The target is a protein of the nuclear transport factor 2 family, whose fold wraps a curved β-sheet around a few helices. Its binding site combined aromatic side chains from the strands with charged and polar groups on neighboring loops and helices.

Target sequence: MIKENDVVKWMEEFRNAWVNKDKDRVLSLFSETKNYYERPFKSATTKEEIQSYWNDIDNLTDITLDYEIYAIENDVACIHWVNKYTYQEKRYHLDGVFMIKFDEFKNCIEFRQWWFME

Starting design, an 88-residue minibinder: MKSDPAMMHIAIDLIDKVRSGKASLDNLDEDQRNAYNALKVFLDRHGLSVEDAFNADDEAAEAFIKFIQRNQDEMIDILEAYFDGLAQ

Here is the predicted structure of the unmutated complex.
Amino acid sequence: MIKENDVVKWMEEFRNAWVNKDKDRVLSLFSETKNYYERPFKSATTKEEIQSYWNDIDNLTDITLDYEIYAIENDVACIHWVNKYTYQEKRYHLDGVFMIKFDEFKNCIEFRQWWFME
Amino acid sequence: MKSDPAMMHIAIDLIDKVRSGKASLDNLDEDQRNAYNALKVFLDRHGLSVEDAFNADDEAAEAFIKFIQRNQDEMIDILEAYFDGLAQ
Repeated sequence: MIKENDVVKWMEEFRNAWVNKDKDRVLSLFSETKNYYERPFKSATTKEEIQSYWNDIDNLTDITLDYEIYAIENDVACIHWVNKYTYQEKRYHLDGVFMIKFDEFKNCIEFRQWWFME
Repeated sequence: MKSDPAMMHIAIDLIDKVRSGKASLDNLDEDQRNAYNALKVFLDRHGLSVEDAFNADDEAAEAFIKFIQRNQDEMIDILEAYFDGLAQ
């Protein structure tokens, strides 16, 4: 049974990987992921596909990620997040929701997100 | 393959760079060309001109960018088609 502290641990590793632009750590967090949804109806099912989405992180600076866990039900965490970064001298602000499903070993097996960019 | 946010800020950046003279439509790299094609399709669908966006002053450019962001799901679908090589 997934507990709040398990989700916080996973999310802190994710946040630190983002902030430090640690692409290898991001990929390790998704090592057991069977479905990675970049958005509804767009699912990556291989490590190579997931990796391709994270290659652009090298072009970002001043990255922050703040989050709040709204709910945990049936090993799924619902998380509100705000991601801010600079790309080419312009500041971007993304606000979204993750739905992350965990297995009994606390690995992410399904990753879903919805977000808007300002 | 690029993430959805990456495709969005490449497209927005292209507007800013062409407007400021930091990029030329005659010398776009592959990512910029994909973004250009996607912007043209999207704006044409809405009765707007990519040329007008590229020639806009600061106020008008902000309006174009806000319109693109408010329609991000449609814009991302079009961007994905070009960035993944499905549209030619």

All structures and outcomes here were computed, so they describe the predicted quality of an interface and were never tested at the bench. Each step made one or more replacements in the binder and was compared with the baseline, the best design up to that point.

## Step 1: D4→I

D4→I was expected to hurt binding. In the binder's first helix, D4 had formed salt bridges with target R39 and K42, touched W115 and made a backbone hydrogen bond to E38. The isoleucine variant could not be placed reliably on the target. Losing those salt bridges probably cost more than was gained by removing a negative charge near E38.

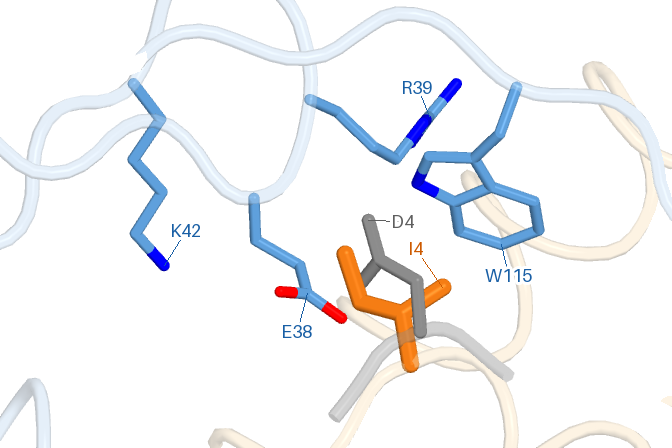
D4→I beside target E38, R39, K42 and W115, with the old side chain gray, the new one orange and target residues blue. In every panel, a dashed line is a polar contact in that particular model; some don't hold up in repeat predictions, and the text doesn't count them.

## Step 2: H9→K/D13→Y/Q72→D

Together, H9→K/D13→Y/Q72→D were predicted to hurt badly. Binder H9 had hydrogen-bonded to target Y85 amid Y87, Y92 and M117, while D13 lay against Y87 and Q88. From the fifth helix, Q72 had hydrogen-bonded to the target backbone at W115 and M117. Aspartate is shorter and lacks glutamine's amide donor, and lysine has no ring, but with no dependable model of the complex, the blame could not be divided.

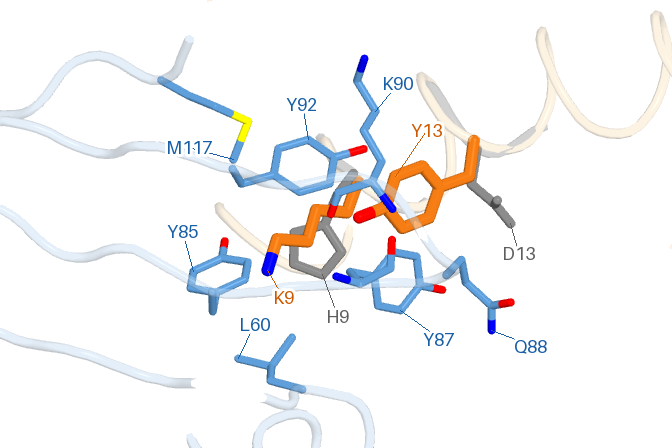
H9→K and D13→Y, laid onto the earlier design's pose, near target Y85, Y87, Q88 and Y92.

## Step 3: I12→T/D13→N

The pair I12→T/D13→N was also expected to hurt greatly. Binder I12 had rested against target K90, one helical turn beyond H9, with D13 next door at Y87 and Q88. Threonine reduced the nonpolar surface and asparagine removed a charge. Either could have left the binding mode uncertain, modest as both replacements looked.

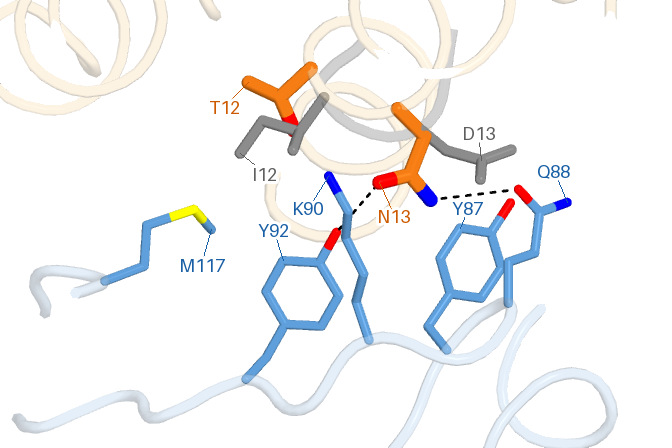
I12→T and D13→N near target Y87, Q88, K90 and Y92.

## Step 4: H9→G

On its own, H9→G was expected to hurt severely. It removed the ring that had sat among the target's tyrosines, along with the hydrogen bond to Y85, and no trustworthy arrangement emerged. This suggested that H9 was an anchor, although glycine's tendency to destabilize helices may have contributed.

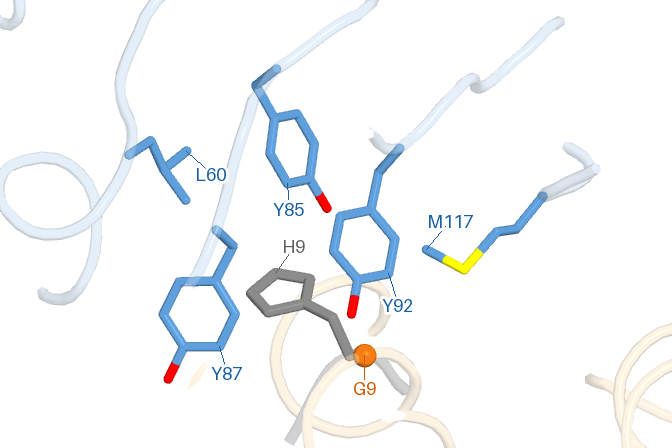
H9→G among target Y85, Y87, Y92 and M117.

## Step 5: A6→R

A6→R was predicted to hurt. Binder A6, early in the first helix, had touched the target's acidic D56. Arginine could in principle have paired with that carboxylate, yet the variant found no convincing position on the target. The contacts did not reveal why, but a nearby opposite charge was evidently not enough.

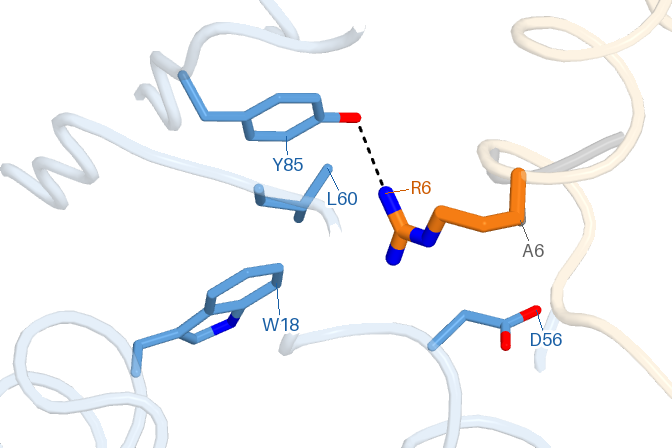
A6→R near target W18, D56, L60 and Y85.

## Step 6: M1→N/K2→N/A6→N

No real change was expected from M1→N/K2→N/A6→N. In the binder's N-terminal loop, M1 had leaned on target Y53 and K2 had formed a salt bridge with D56. Their replacements only grazed the target around S52 and D56, but N6 added a hydrogen bond to D56. Elsewhere, binder D4 settled against target K42, and binder D73 paired with target R39. Either the gains offset the losses or the loop contacts were worth little.

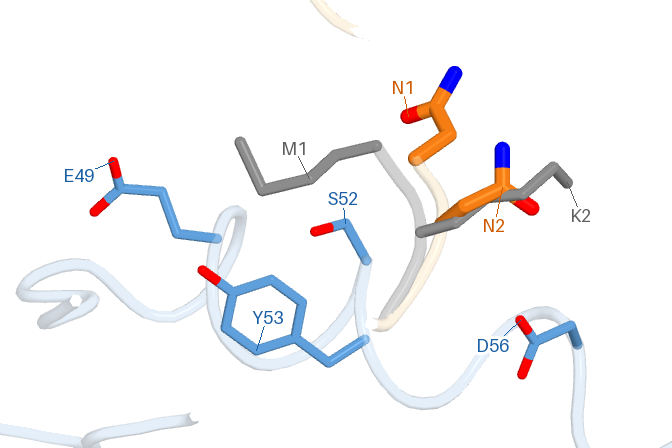
M1→N and K2→N near target E49, S52, Y53 and D56.

## Step 7: A6→Y

A6→Y was expected neither to help nor to hurt. The tyrosine kept alanine's contact with target D56, reached Y87 and hydrogen-bonded to N59. Since the position accepted a large ring, bulk alone seemed a poor explanation for the arginine result. The added contacts brought no predicted benefit, and alanine stayed.

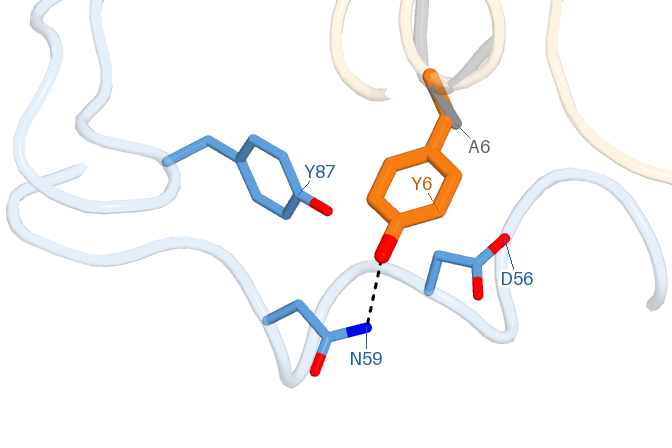
A6→Y beside target D56, N59 and Y87.

## Step 8: S3→W

With S3→W, predicted binding stayed about level. Serine in the binder's opening loop had touched target Y53. Tryptophan also reached W18, L60 and Y85, hydrogen-bonded to E38 and made a backbone hydrogen bond to D56. The binder's D4 and D73 gained the same contacts as in step 6, while its Q69 lost touch with target E118. Why so much new contact yielded so little was unclear, and the replacement was dropped.

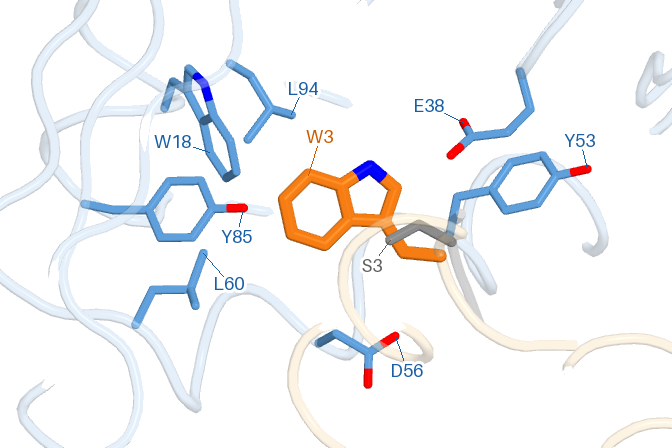
S3→W among target W18, E38, Y53, D56, L60 and Y85.

## Step 9: I76→A/E80→K

I76→A/E80→K was expected to hurt considerably. On the binder's fifth helix, I76 had lain against target R39 and W115, and E80 had formed salt bridges with R39 and K42. One replacement stripped away nonpolar surface and the other reversed a charge. Either might explain why the complex could no longer be modelled with confidence.

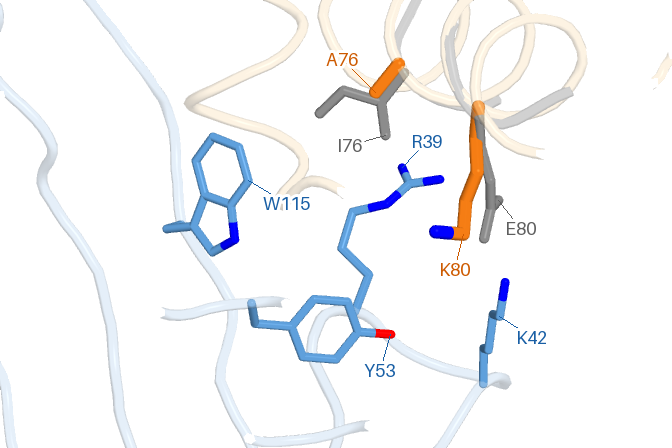
I76→A and E80→K near target R39, K42, Y53 and W115.

## Step 10: D4→H/K17→Y/E80→Y

The prediction for D4→H/K17→Y/E80→Y was that it would hurt a great deal. Binder D4 and E80 had both paired with target R39 and K42, and binder K17 had hydrogen-bonded to target Q88. The variant lacked both carboxylates and had no well-defined placement. That agreed with the sensitivity of D4 in step 1, without isolating any replacement.

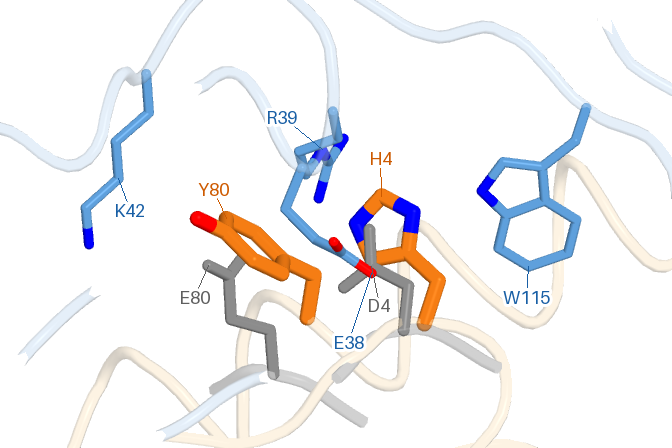
D4→H and E80→Y near target E38, R39, K42 and W115.

## Step 11: I76→Y

I76→Y was expected to make little difference. Tyrosine covered target R39 and W115 as isoleucine had. Binder P5 gained contact with target M117, but binder D4 drew back from target E38, and binder Q72 lost its contact and backbone hydrogen bond with target W115. The ring apparently fitted at some cost to its neighbors, and the baseline kept isoleucine.

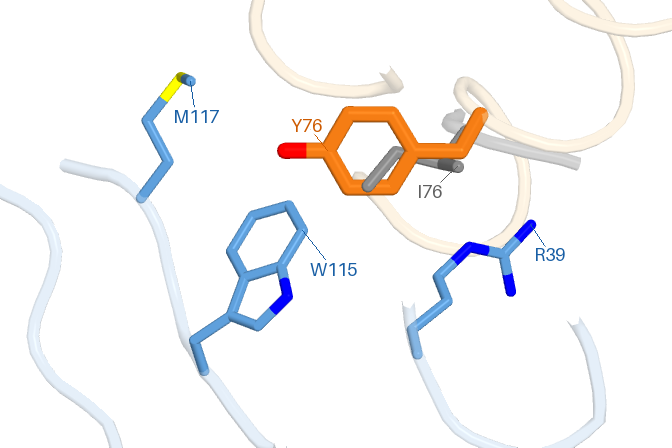
I76→Y beside target R39, W115 and M117.

## Step 12: K2→D/A6→D

Combining K2→D/A6→D was predicted to hurt sharply. Both binder positions had contacted target D56, with K2 forming a salt bridge, and the variant's placement became unreliable. Neutral asparagines at these positions had been tolerated in step 6, so repulsion between the new carboxylates and D56 was a reasonable inference.

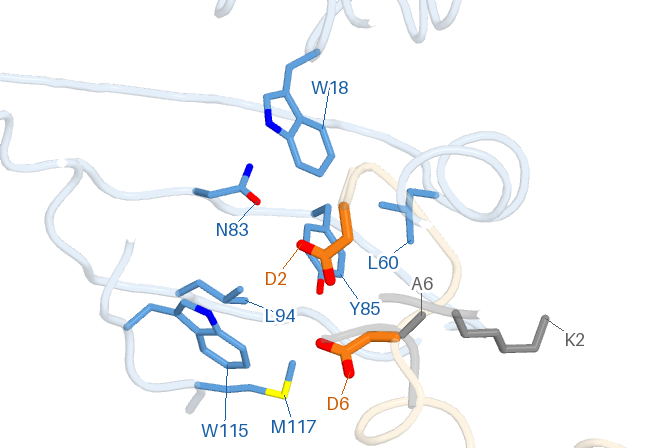
K2→D and A6→D, laid onto the earlier design's pose, near target W18, L60, Y85 and W115.

## Step 13: M1→E/A6→V/M8→V

M1→E/A6→V/M8→V was expected to hurt markedly. Binder M1, A6 and M8 had touched target Y53, D56 and M117, respectively, and no credible complex was obtained without them. Valine has less reach than methionine, and its branching near the backbone suits helices poorly. Two valines may therefore have disturbed the first helix, though the new negative charge at the terminus could also have mattered.

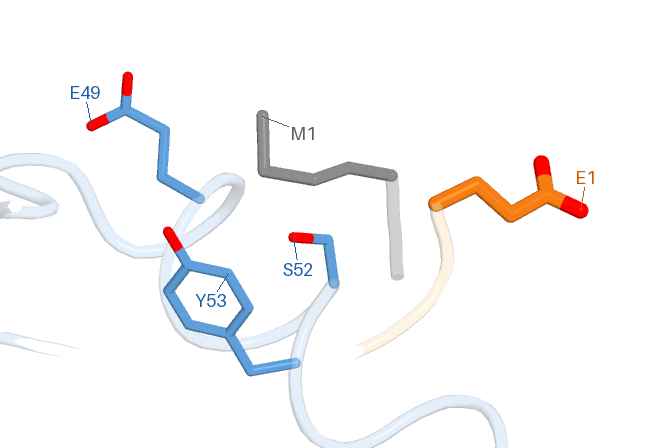
M1→E near target E49, S52 and Y53.

## Step 14: P5→T

P5→T was expected to help greatly, and it became the new baseline. Near the start of the binder's first helix, proline had touched target L94 and W115, whereas threonine lay against W115 and M117. Binder D4 gained contact with target K42 and binder D73 paired with target R39, but both changes had appeared in steps 6 and 8 without benefit. More plausibly, removing proline's rigid ring let the helix seat better against the target's sheet.

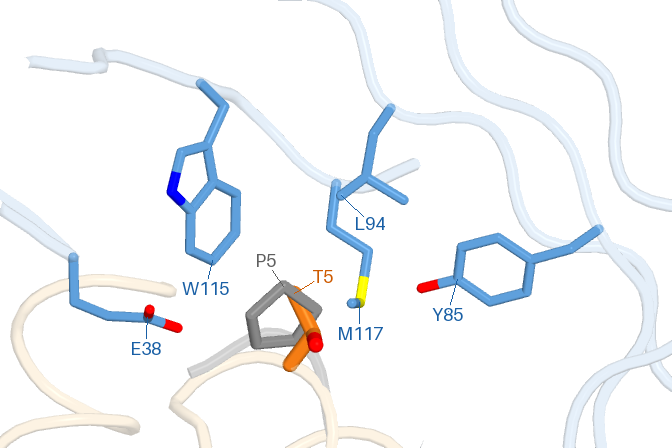
P5→T near target Y85, L94, W115 and M117.

## Step 15: K2→E/I12→V/E80→F

Against that baseline, K2→E/I12→V/E80→F was predicted to hurt heavily. Binder K2 by then only brushed target Y53 and D56, while I12 still touched K90 and E80 paired with K42. The variant introduced an acid near D56, shortened a nonpolar contact and removed a salt bridge. Its binding mode was unresolved, so these remained competing explanations.

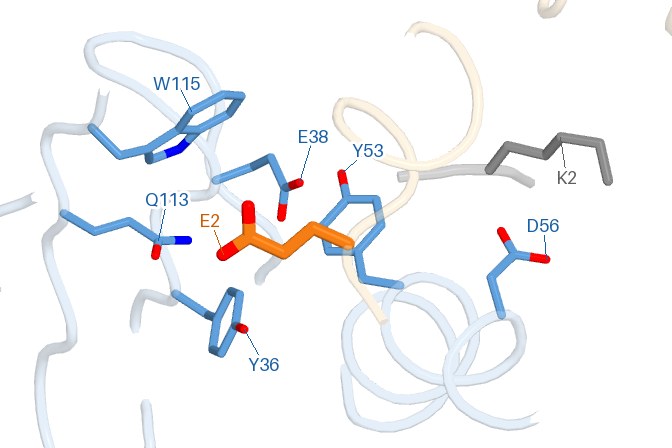
K2→E, laid onto the earlier design's pose, near target E38, Y53, D56 and W115.

## Step 16: Q69→F/I78→L

Q69→F/I78→L was expected to help substantially, and both replacements were carried forward. In the binder's fourth helix, Q69 had touched only target E118. Phenylalanine kept that contact and spread across K90, Y92 and M117, where a tyrosine ring, a methionine and a lysine's hydrocarbon stem offered suitable partners. Binder Q72 stopped resting on target W115.

Position 78, in the binder's fifth helix, had no lasting contact with the target before or after. F69 was thus the likelier contributor, but an effect of L78 on the binder's fold could not be excluded.

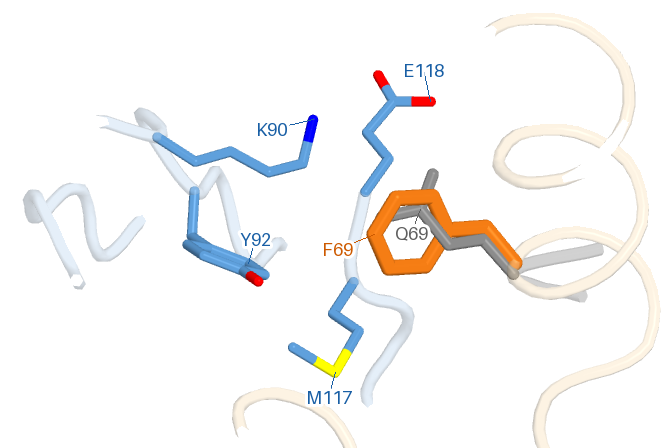
Q69→F beside target K90, Y92, M117 and E118.

## Step 17: K2→L/S3→L/D77→E

The set K2→L/S3→L/D77→E was expected to hurt by a wide margin. Binder K2 had only skimmed target K42 and Y53, S3 had rested on Y53, and D77 had formed a salt bridge with R39. The variant could not be positioned with any certainty. Position 3 had accepted tryptophan earlier and glutamate preserved the charge at 77, so the contacts offered no clear cause.

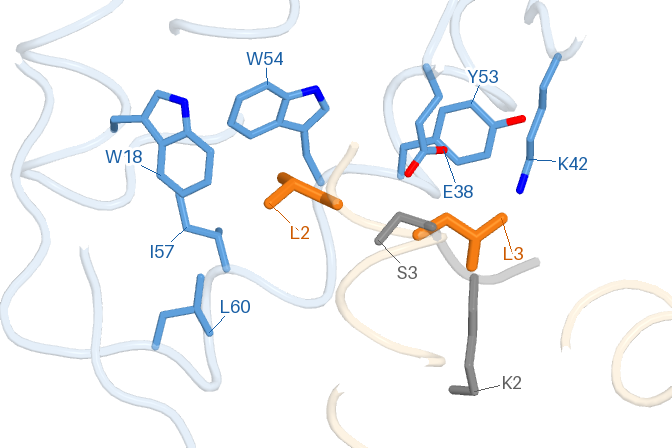
K2→L and S3→L, laid onto the earlier design's pose, near target W18, E38, K42 and Y53.

## Step 18: A63→D

Predicted binding was essentially unchanged by A63→D. Neither residue at this position in the binder's fourth helix made a persistent contact with the target, which probably explained the indifference to a new charge. The replacement was not kept.

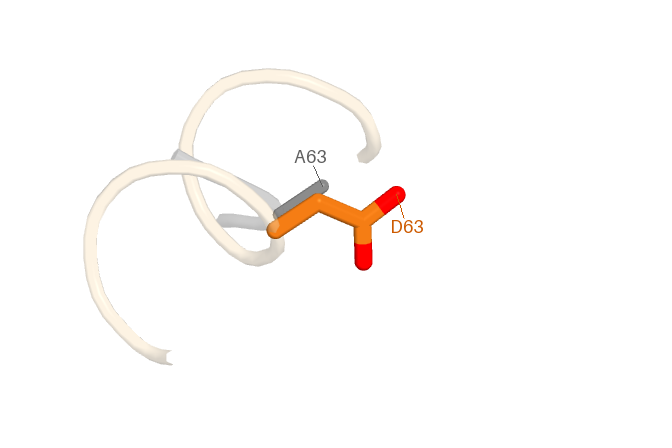
A63→D, with no target residue close enough to be drawn.

## Step 19: M1→K/I65→K/E80→R

M1→K/I65→K/E80→R was expected to help, and all three replacements entered the baseline. Binder K1 kept methionine's contact with target Y53 and added a backbone hydrogen bond to S52. In the fourth helix, I65 had just reached target K90, while K65 made no lasting contact. R80 exchanged glutamate's salt bridge with target K42 for one with E38, and binder D4 also let go of K42.

The target's loop carried both charges, so position 80 could apparently find a partner with either sign. This cautioned against blaming charge reversal alone for step 9, though none of the present replacements was tested separately.

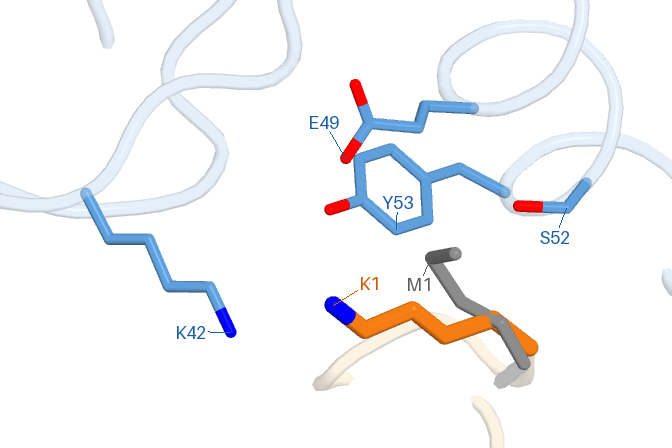
M1→K near target K42, E49, S52 and Y53.

## The final design

The best design overall carried M1→K/P5→T/I65→K/Q69→F/I78→L/E80→R. It was predicted to bind far better than the start, with a confidently modelled interface.

Final sequence: KKSDTAMMHIAIDLIDKVRSGKASLDNLDEDQRNAYNALKVFLDRHGLSVEDAFNADDEAAEAFKKFIFRNQDEMIDLLRAYFDGLAQ

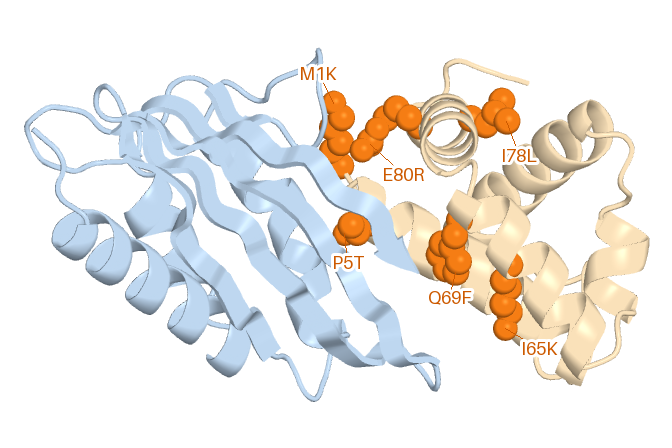
The final complex, with the target pale blue, the binder pale orange and side chains that differ from the start as orange spheres.

## What this target wants

The predictions favored a first helix anchored by an acid at binder position 4, paired with target R39, and a histidine at 9, hydrogen-bonded to target Y85 among the tyrosines. Threonine was strongly preferred to proline at 5, against target W115 and M117. Single replacements supported these three choices. Binder M8, I12 and D13 extended that face, but were only changed in combinations.

From the later helices, the predictions favored an aromatic ring at binder 69 over target K90, Y92 and M117, introduced together with L78. The best model also placed glutamine at 72 against the target's strand backbone, a bulky side chain at 76 and acids at 73 and 77 around target R39, and arginine at 80 facing target E38.

The predictions argued against removing the binder's D4 or H9, placing arginine at 6, or putting acids at both 2 and 6 near target D56. Combinations that shrank binder residues 8, 12 or 76 also fared poorly, while larger rings at 3, 6 or 76 were tolerated but brought no expected gain.